The target was the bacterial transcriptional repressor NrdR.

Target sequence: MRCPFCSNDNDKVIDSRVSKDGKSTRRKRMCNVCDKRFSTVETVVVLSPLIVKKDGRRESFDRQKILNGIIKACEKRPVPYYGIEEMVQSVERWIDEINLKEIKSEDIGKFVLNKLKSLDAISYIRFASVYLSFKDINELYENVSELIRKQS

Starting minibinder: GPDDDSWEILRIYLDLIKKLKGTKDKKKKKAFKKEADKKIKKLAKSDIAKEVVKAMDKILKALVGLN

Folding the sequences together gives this model.
């Protein structure tokens, strides 16, 4: 890492100690250029983005809210629970992959819609009615038209 | 199949959206809506079909609010 004394990125670890709870590692480093020593602490970065609602409010990510919304859209539809659970897990993996501090609730809704489209068309429409903005109407038209063609 | 009425309702809504986008005449828009509603009423008998109508009406209202 960059040396705090000379700014060169050329150092070695000379000591490592894990905390008693196992959640952090303290390291002593020595700069190979200026021979000065410095300490670093390594911790697991917890990726828990804030969800930005349509009204601008921010709230913590809550998988149960996403799960409940999908369950409601799939009510009385031939969609097995394991498919719903896999979809929620896919949302969580996507959130982790994009690694942003803030995510729009609309973008989560669009991700779920894309998954529902291939799983159950009627559930897709019911979910879309909640999450669709006026900017998405042409996309909705195209997606529903495609689903109608495949039904034939 | 069990969803046939719901699929036909979706087709009616898509056709209506296309017609509404293709005209600015309020009288023609009202006529298109009335014709679509008449067809939908005959089809929307099951709980699932009624939920499809509810969902598509929300989408359609968002379109009307833009015009």

Every structure and effect reported here came from a model's prediction of the interface, and none was measured.

The first mutant changed the binder's isoleucine 48 to aspartate, and predicted affinity rose sharply. From its place in helix 3, the isoleucine had leaned against the target's Lys76. The aspartate instead made a salt bridge with neighbouring Arg77, suggesting that this basic loop suited an acidic partner. The binder's Ile17 and Lys18 also gained contacts, while its Leu63 lost one. This mutant became the incumbent, the design to build on and beat.

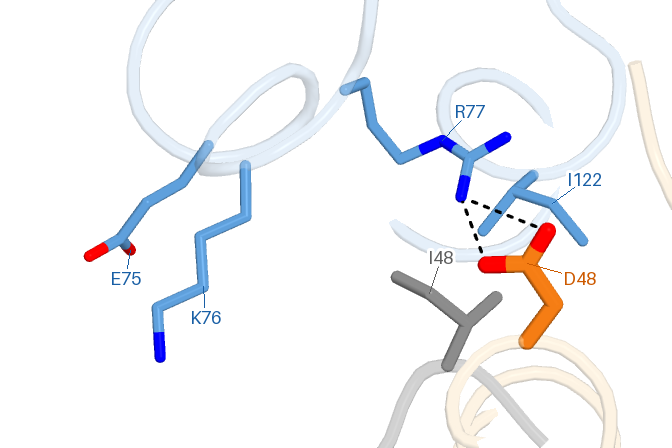
Isoleucine 48 to aspartate beside target Lys76 and Arg77, with the old side chain gray, the new one orange and target residues blue. Dashes in these pictures mark polar contacts in a single prediction; the text counts only contacts that most of the models share.

With alanine 55 to asparagine, methionine 56 to leucine and alanine 62 to glycine, the binder was predicted to hold the target far less avidly than the incumbent. Leu56 still met target Ile125, but Asn55 left it, Gly62 lost target Leu132, and the binder shifted position. No single swap could be blamed.

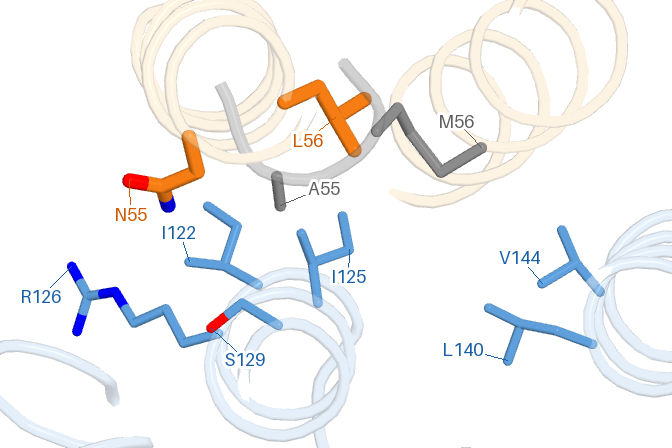
Alanine 55 to asparagine and methionine 56 to leucine, near target Ile122, Ile125 and Arg126.

The mutant combining lysine 21 to proline, alanine 55 to glycine and isoleucine 59 to methionine was a keeper, with better predicted binding. Pro21 and Gly55 only grazed the target, while Met59 kept the isoleucine's target partners: Ala128, Ser129, Phe134 and Leu140. The binder's Met56 moved from target Ile125 to Leu140 and Val144, and its Glu51 reached target Ile122. Helix 3 may have settled more snugly, and all three swaps entered the incumbent together.

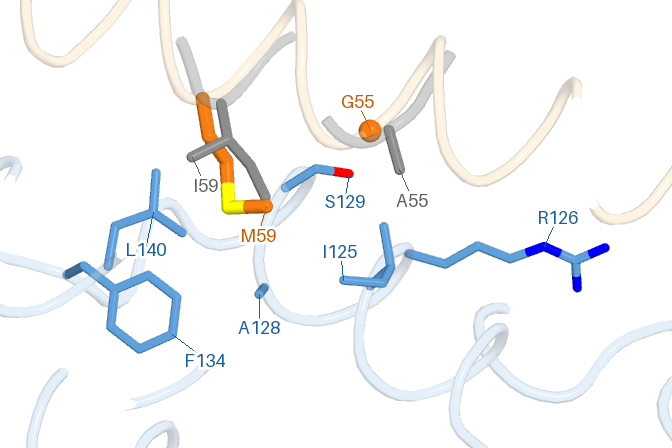
Isoleucine 59 to methionine and alanine 55 to glycine, with target Ile125, Ser129, Phe134 and Leu140.

Following leucine 63 to isoleucine, the modelled complex was much less stable. Leucine had touched the target's Phe134, Asp136, Ile137 and Leu140, whereas isoleucine reached only Ile137. The two are the same size, so branching closer to the backbone probably spoiled the fit.

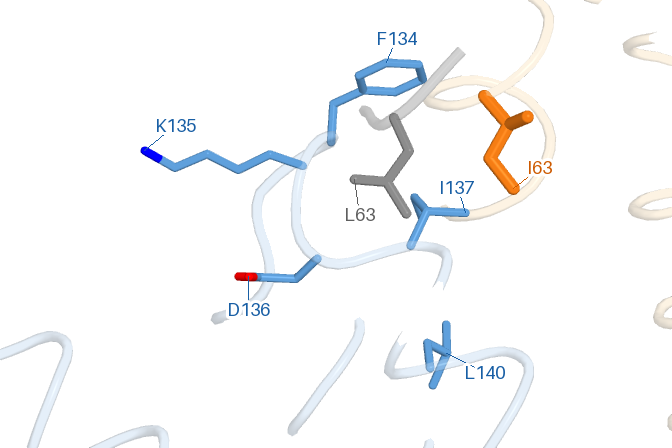
Leucine 63 to isoleucine beside target Phe134, Asp136, Ile137 and Leu140.

Together, proline 2 to alanine, tryptophan 7 to phenylalanine and leucine 14 to phenylalanine cut predicted affinity steeply. Pro2 had rested on the target's Ala121 and Ile122, while Trp7 and Leu14 had shared its Ile148 and covered nearby residues. The mutant could not be placed reliably, leaving no new contacts to interpret.

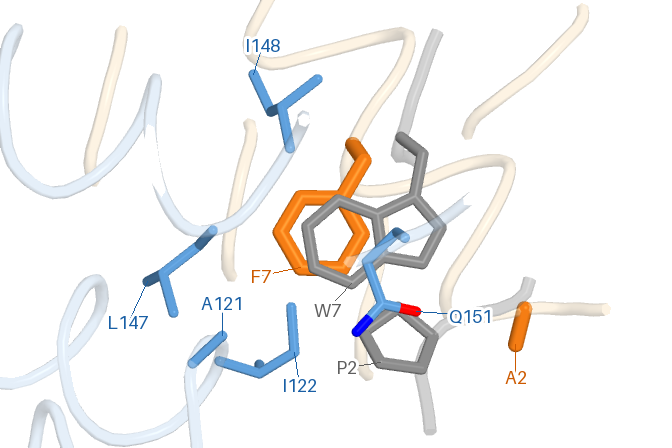
Tryptophan 7 to phenylalanine and proline 2 to alanine, with target Ala121, Ile122, Leu147 and Ile148.

A mutant carrying proline 2 to isoleucine, valine 52 to isoleucine and methionine 59 to tyrosine was expected to bind far less avidly than the incumbent. Both isoleucines touched target Ile122. Tyr59 kept the methionine's partners and added hydrogen bonds to the backbone of target Ala128 and Ser129, so the contacts did not explain the loss.

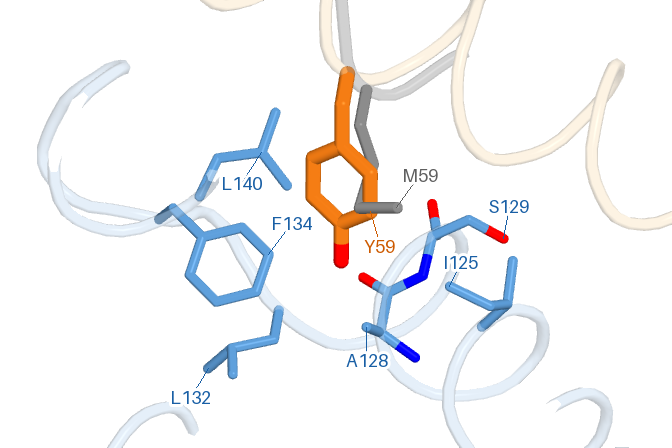
Methionine 59 to tyrosine among target Ala128, Ser129, Phe134 and Leu140.

The combination of isoleucine 17 to tryptophan, leucine 60 to tryptophan and valine 64 to isoleucine was dropped, with far worse predicted binding. Trp17 added target Val144 to its neighbours, but positions 60 and 64 lost their contact with target Ile137. The binder's Met56 and Met59 also gave up hydrophobic contacts, perhaps because the added bulk displaced helix 3.

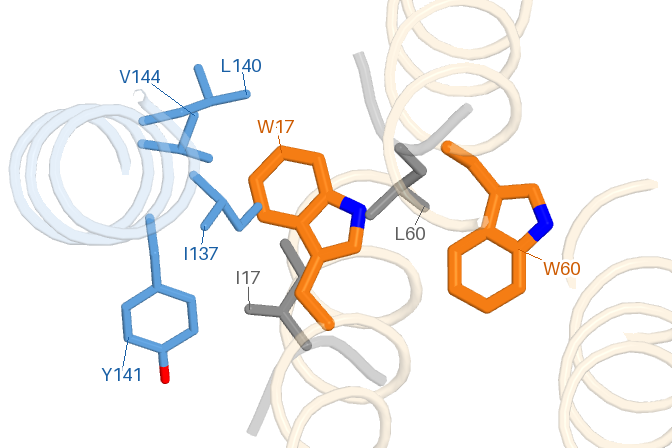
Isoleucine 17 to tryptophan and leucine 60 to tryptophan, near target Ile137, Leu140, Tyr141 and Val144.

After leucine 14 to phenylalanine alone, the computed complex was far less stable. This helix 1 leucine had nestled among the target's Tyr141, Val144, Ser145 and Ile148, and with phenylalanine no dependable arrangement emerged. The ring was probably too bulky, which could also have been enough to sink the earlier mutant containing it.

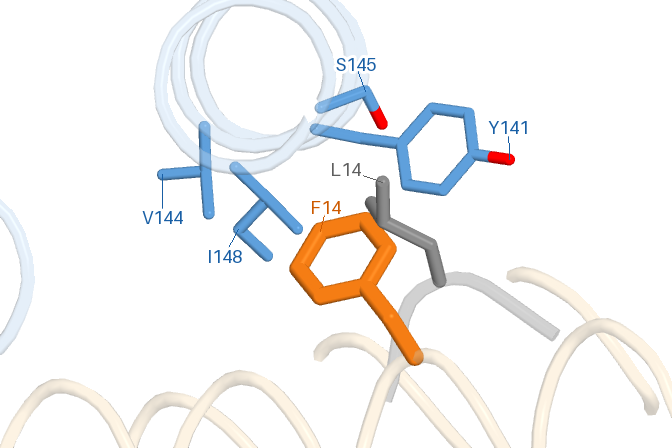
Leucine 14 to phenylalanine with target Tyr141, Val144, Ser145 and Ile148.

Changing glutamate 51 to threonine lowered predicted affinity greatly. Glutamate had lain against target Ile122 and formed a salt bridge with target Arg126. The short, neutral threonine still touched that arginine but could not pair with its charge, a likely cause of the loss. The binder's Pro2 also came away from the target.

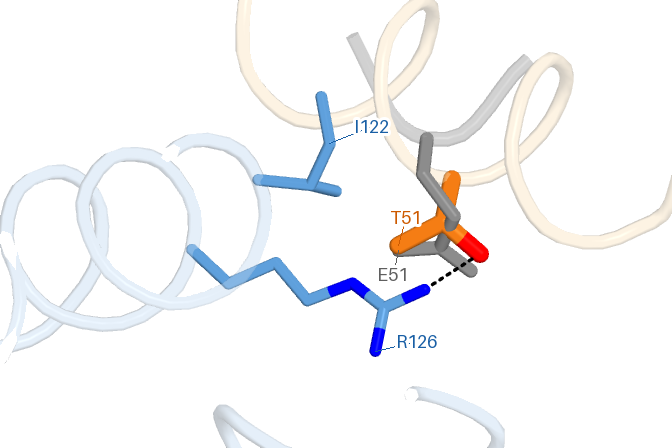
Glutamate 51 to threonine beside target Ile122 and Arg126.

With arginine 11 to leucine, aspartate 48 to serine and methionine 56 to phenylalanine, binding was predicted to be much less avid than the incumbent's. The binder's placement was too uncertain to show contacts. Arg11 had only brushed target Ile148, so likelier causes were losing the salt bridge to target Arg77 or crowding target Leu140 and Val144 with a ring.

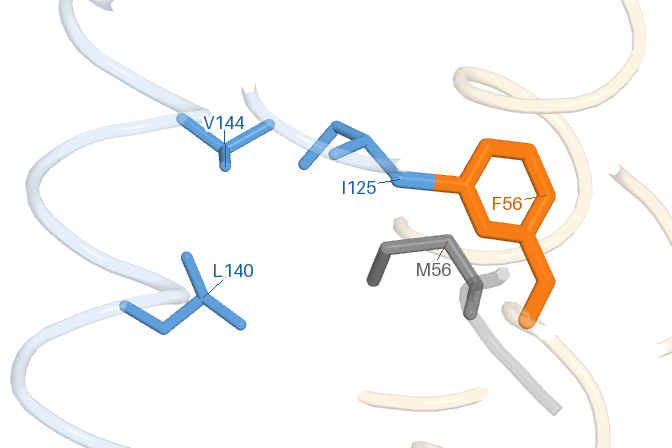
Methionine 56 to phenylalanine near target Ile125, Leu140 and Val144.

The mutant with leucine 14 to tyrosine, glutamate 51 to lysine and leucine 60 to alanine was discarded, as its modelled binding was far worse. It had no trustworthy bound structure. Another ring at position 14 and a positive charge where Glu51 had paired with target Arg126 were both plausible causes, though neither was isolated.

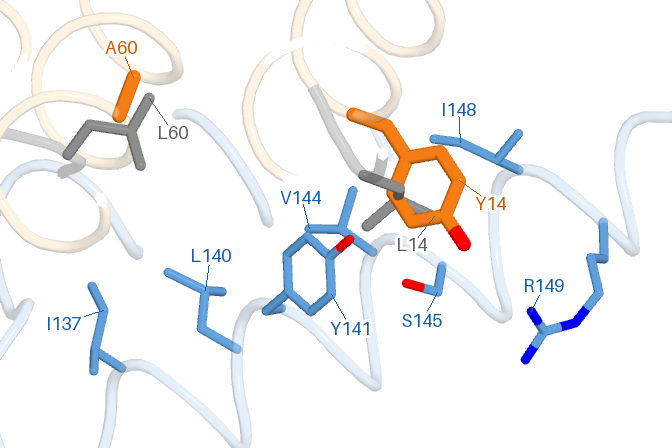
Leucine 14 to tyrosine and leucine 60 to alanine, with target Ile137, Leu140, Tyr141 and Ile148.

Following leucine 63 to methionine, the predicted complex lost much of its stability. Methionine met the same target residues as leucine, although the binder's Met56 slipped off target Leu140. That hardly explained so large a loss, but alongside the isoleucine result it suggested that leucine's particular shape mattered.

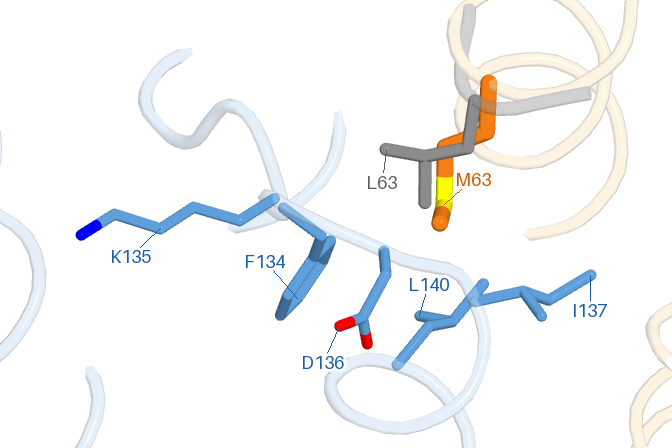
Leucine 63 to methionine among target Phe134, Asp136, Ile137 and Leu140.

Swapping isoleucine 17 to methionine, glutamate 51 to aspartate and glycine 55 to asparagine left predicted affinity about the same. Met17 added target Val144, Asp51 preserved the salt bridge to target Arg126, and Asn55 hydrogen-bonded to target Ser129, while Met56 lost target Leu140. Gains and losses may have cancelled, and the incumbent stayed.

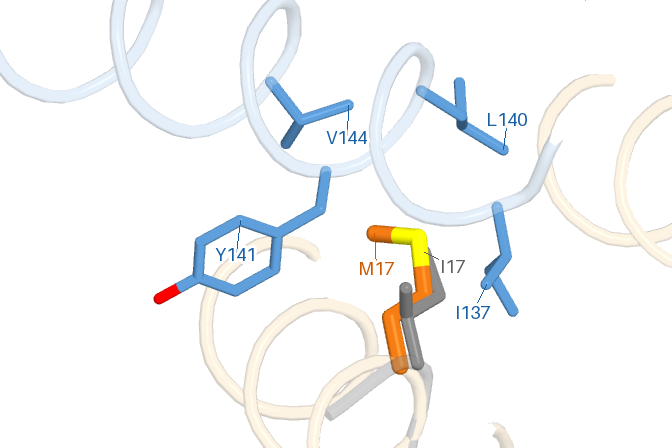
Isoleucine 17 to methionine beside target Ile137, Leu140, Tyr141 and Val144.

A mutant with lysine 18 to asparagine, proline 21 to aspartate and aspartate 48 to lysine was expected to bind much less avidly than the incumbent. Where it would sit was unclear. Lys48 may have repelled target Arg77, the aspartate's old partner, but replacing Lys18, which had lain against target Tyr141, could also have contributed.

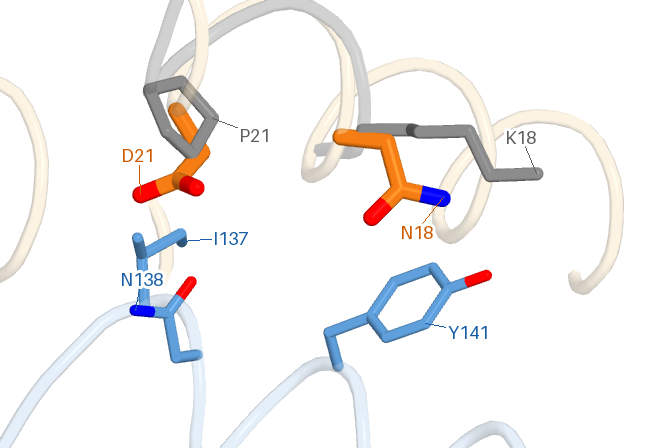
Proline 21 to aspartate and lysine 18 to asparagine, laid onto the incumbent's pose near target Ile137, Asn138 and Tyr141.

Proline 2 to methionine brought no real gain or loss in predicted binding, and was not kept. Both side chains reached from the binder's opening loop to target Ala121 and Ile122, so proline's ring appeared dispensable.

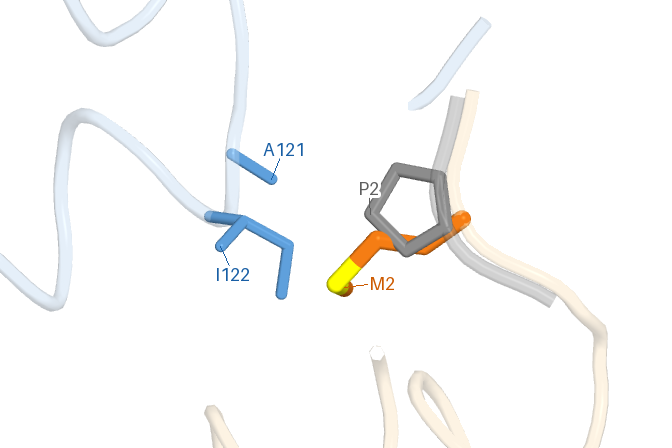
Proline 2 to methionine beside target Ala121 and Ile122.

After valine 52 to threonine, the modelled complex was far less stable. Either residue only skimmed target Ile122 and Ile125, but with threonine the binder's Pro2 and Glu51 both lost their hold on Ile122. Putting a hydroxyl in place of a methyl may have unsettled this hydrophobic patch.

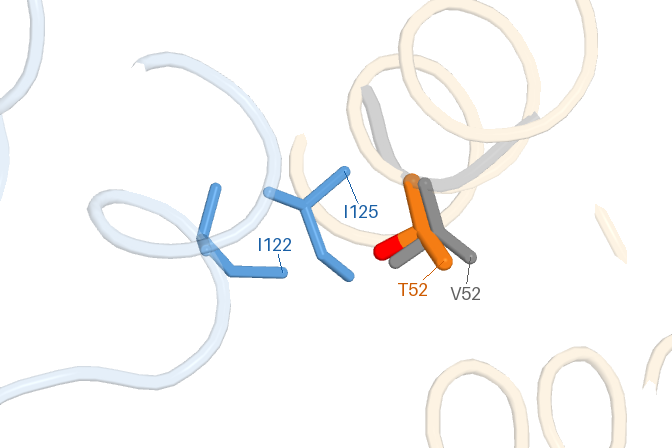
Valine 52 to threonine near target Ile122 and Ile125.

Changing lysine 58 to tryptophan sharply reduced computed affinity. Lysine had rested against target Ser129, whereas tryptophan found no lasting partner. A slim, flexible chain may have fitted beside this small polar residue more easily than a broad ring.

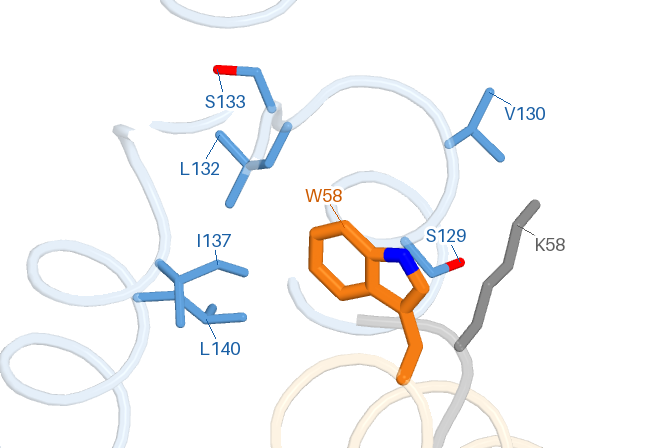
Lysine 58 to tryptophan with target Ser129, Val130 and Leu132.

The aspartate 48 to tryptophan mutant was predicted to bind far less avidly than the incumbent. It traded the salt bridge with target Arg77 for contact with target Glu75 and Arg126, and the binder's Pro2 and Glu51 left target Ile122. Like the other results at position 48, this pointed to a preference for negative charge.

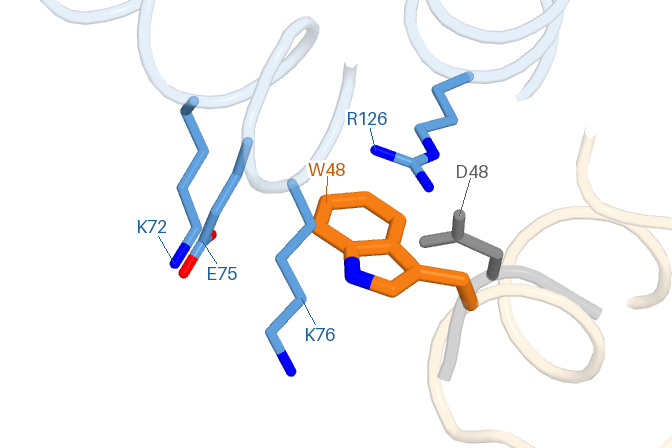
Aspartate 48 to tryptophan near target Glu75, Lys76 and Arg126, with the old binder laid onto the new pose.

Leucine 14 to alanine was roughly a draw in predicted binding, so the incumbent remained. Of leucine's target partners, alanine kept only Tyr141. However, the binder's Arg11 gained contact with target Ile148 and a hydrogen bond to target Gln151, and its Leu20 reached target Ile137, possibly compensating. Position 14 seemed to tolerate shrinking much better than growing.

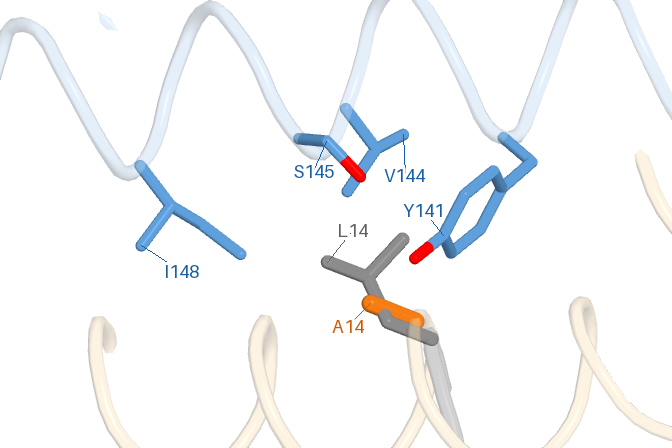
Leucine 14 to alanine with target Tyr141, Val144, Ser145 and Ile148.

The best design overall was the third mutant, predicted to bind far better than the start. It carried isoleucine 48 to aspartate, lysine 21 to proline, alanine 55 to glycine and isoleucine 59 to methionine.

Final sequence: GPDDDSWEILRIYLDLIKKLPGTKDKKKKKAFKKEADKKIKKLAKSDDAKEVVKGMDKMLKALVGLN

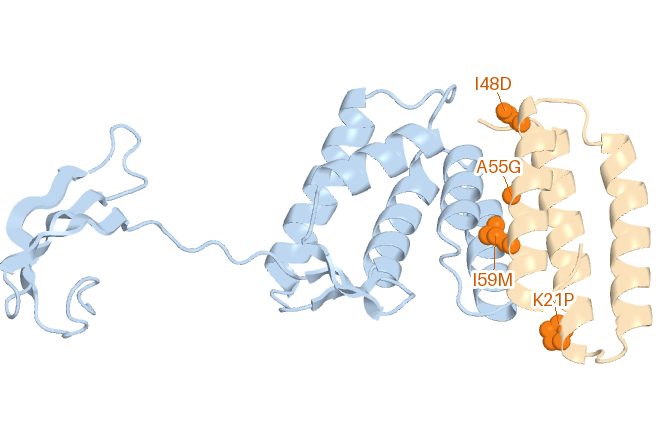
The whole final complex, with the target pale blue, the binder pale orange and side chains that differ from the start as orange spheres.

Against NrdR, the predictions favored a hydrophobic face on binder helices 1 and 3, supported by two acids. Asp48 paired with target Arg77 and was the only swap shown to help on its own. Glu51 paired with target Arg126, a role aspartate also filled in one combined mutant. The binder's Trp7, Leu10, Leu14 and Ile17 covered the target helix from Ile137 to Ile148, while its Met56, Met59 and Leu63 gathered around target Leu140.

The predictions also favored leucine specifically at binder position 63, valine over threonine at 52, lysine over tryptophan at 58, and leucine or alanine at 14. They argued against an aromatic ring at 14, against removing either negative charge, and against assuming that a bigger side chain with extra contacts would raise predicted affinity.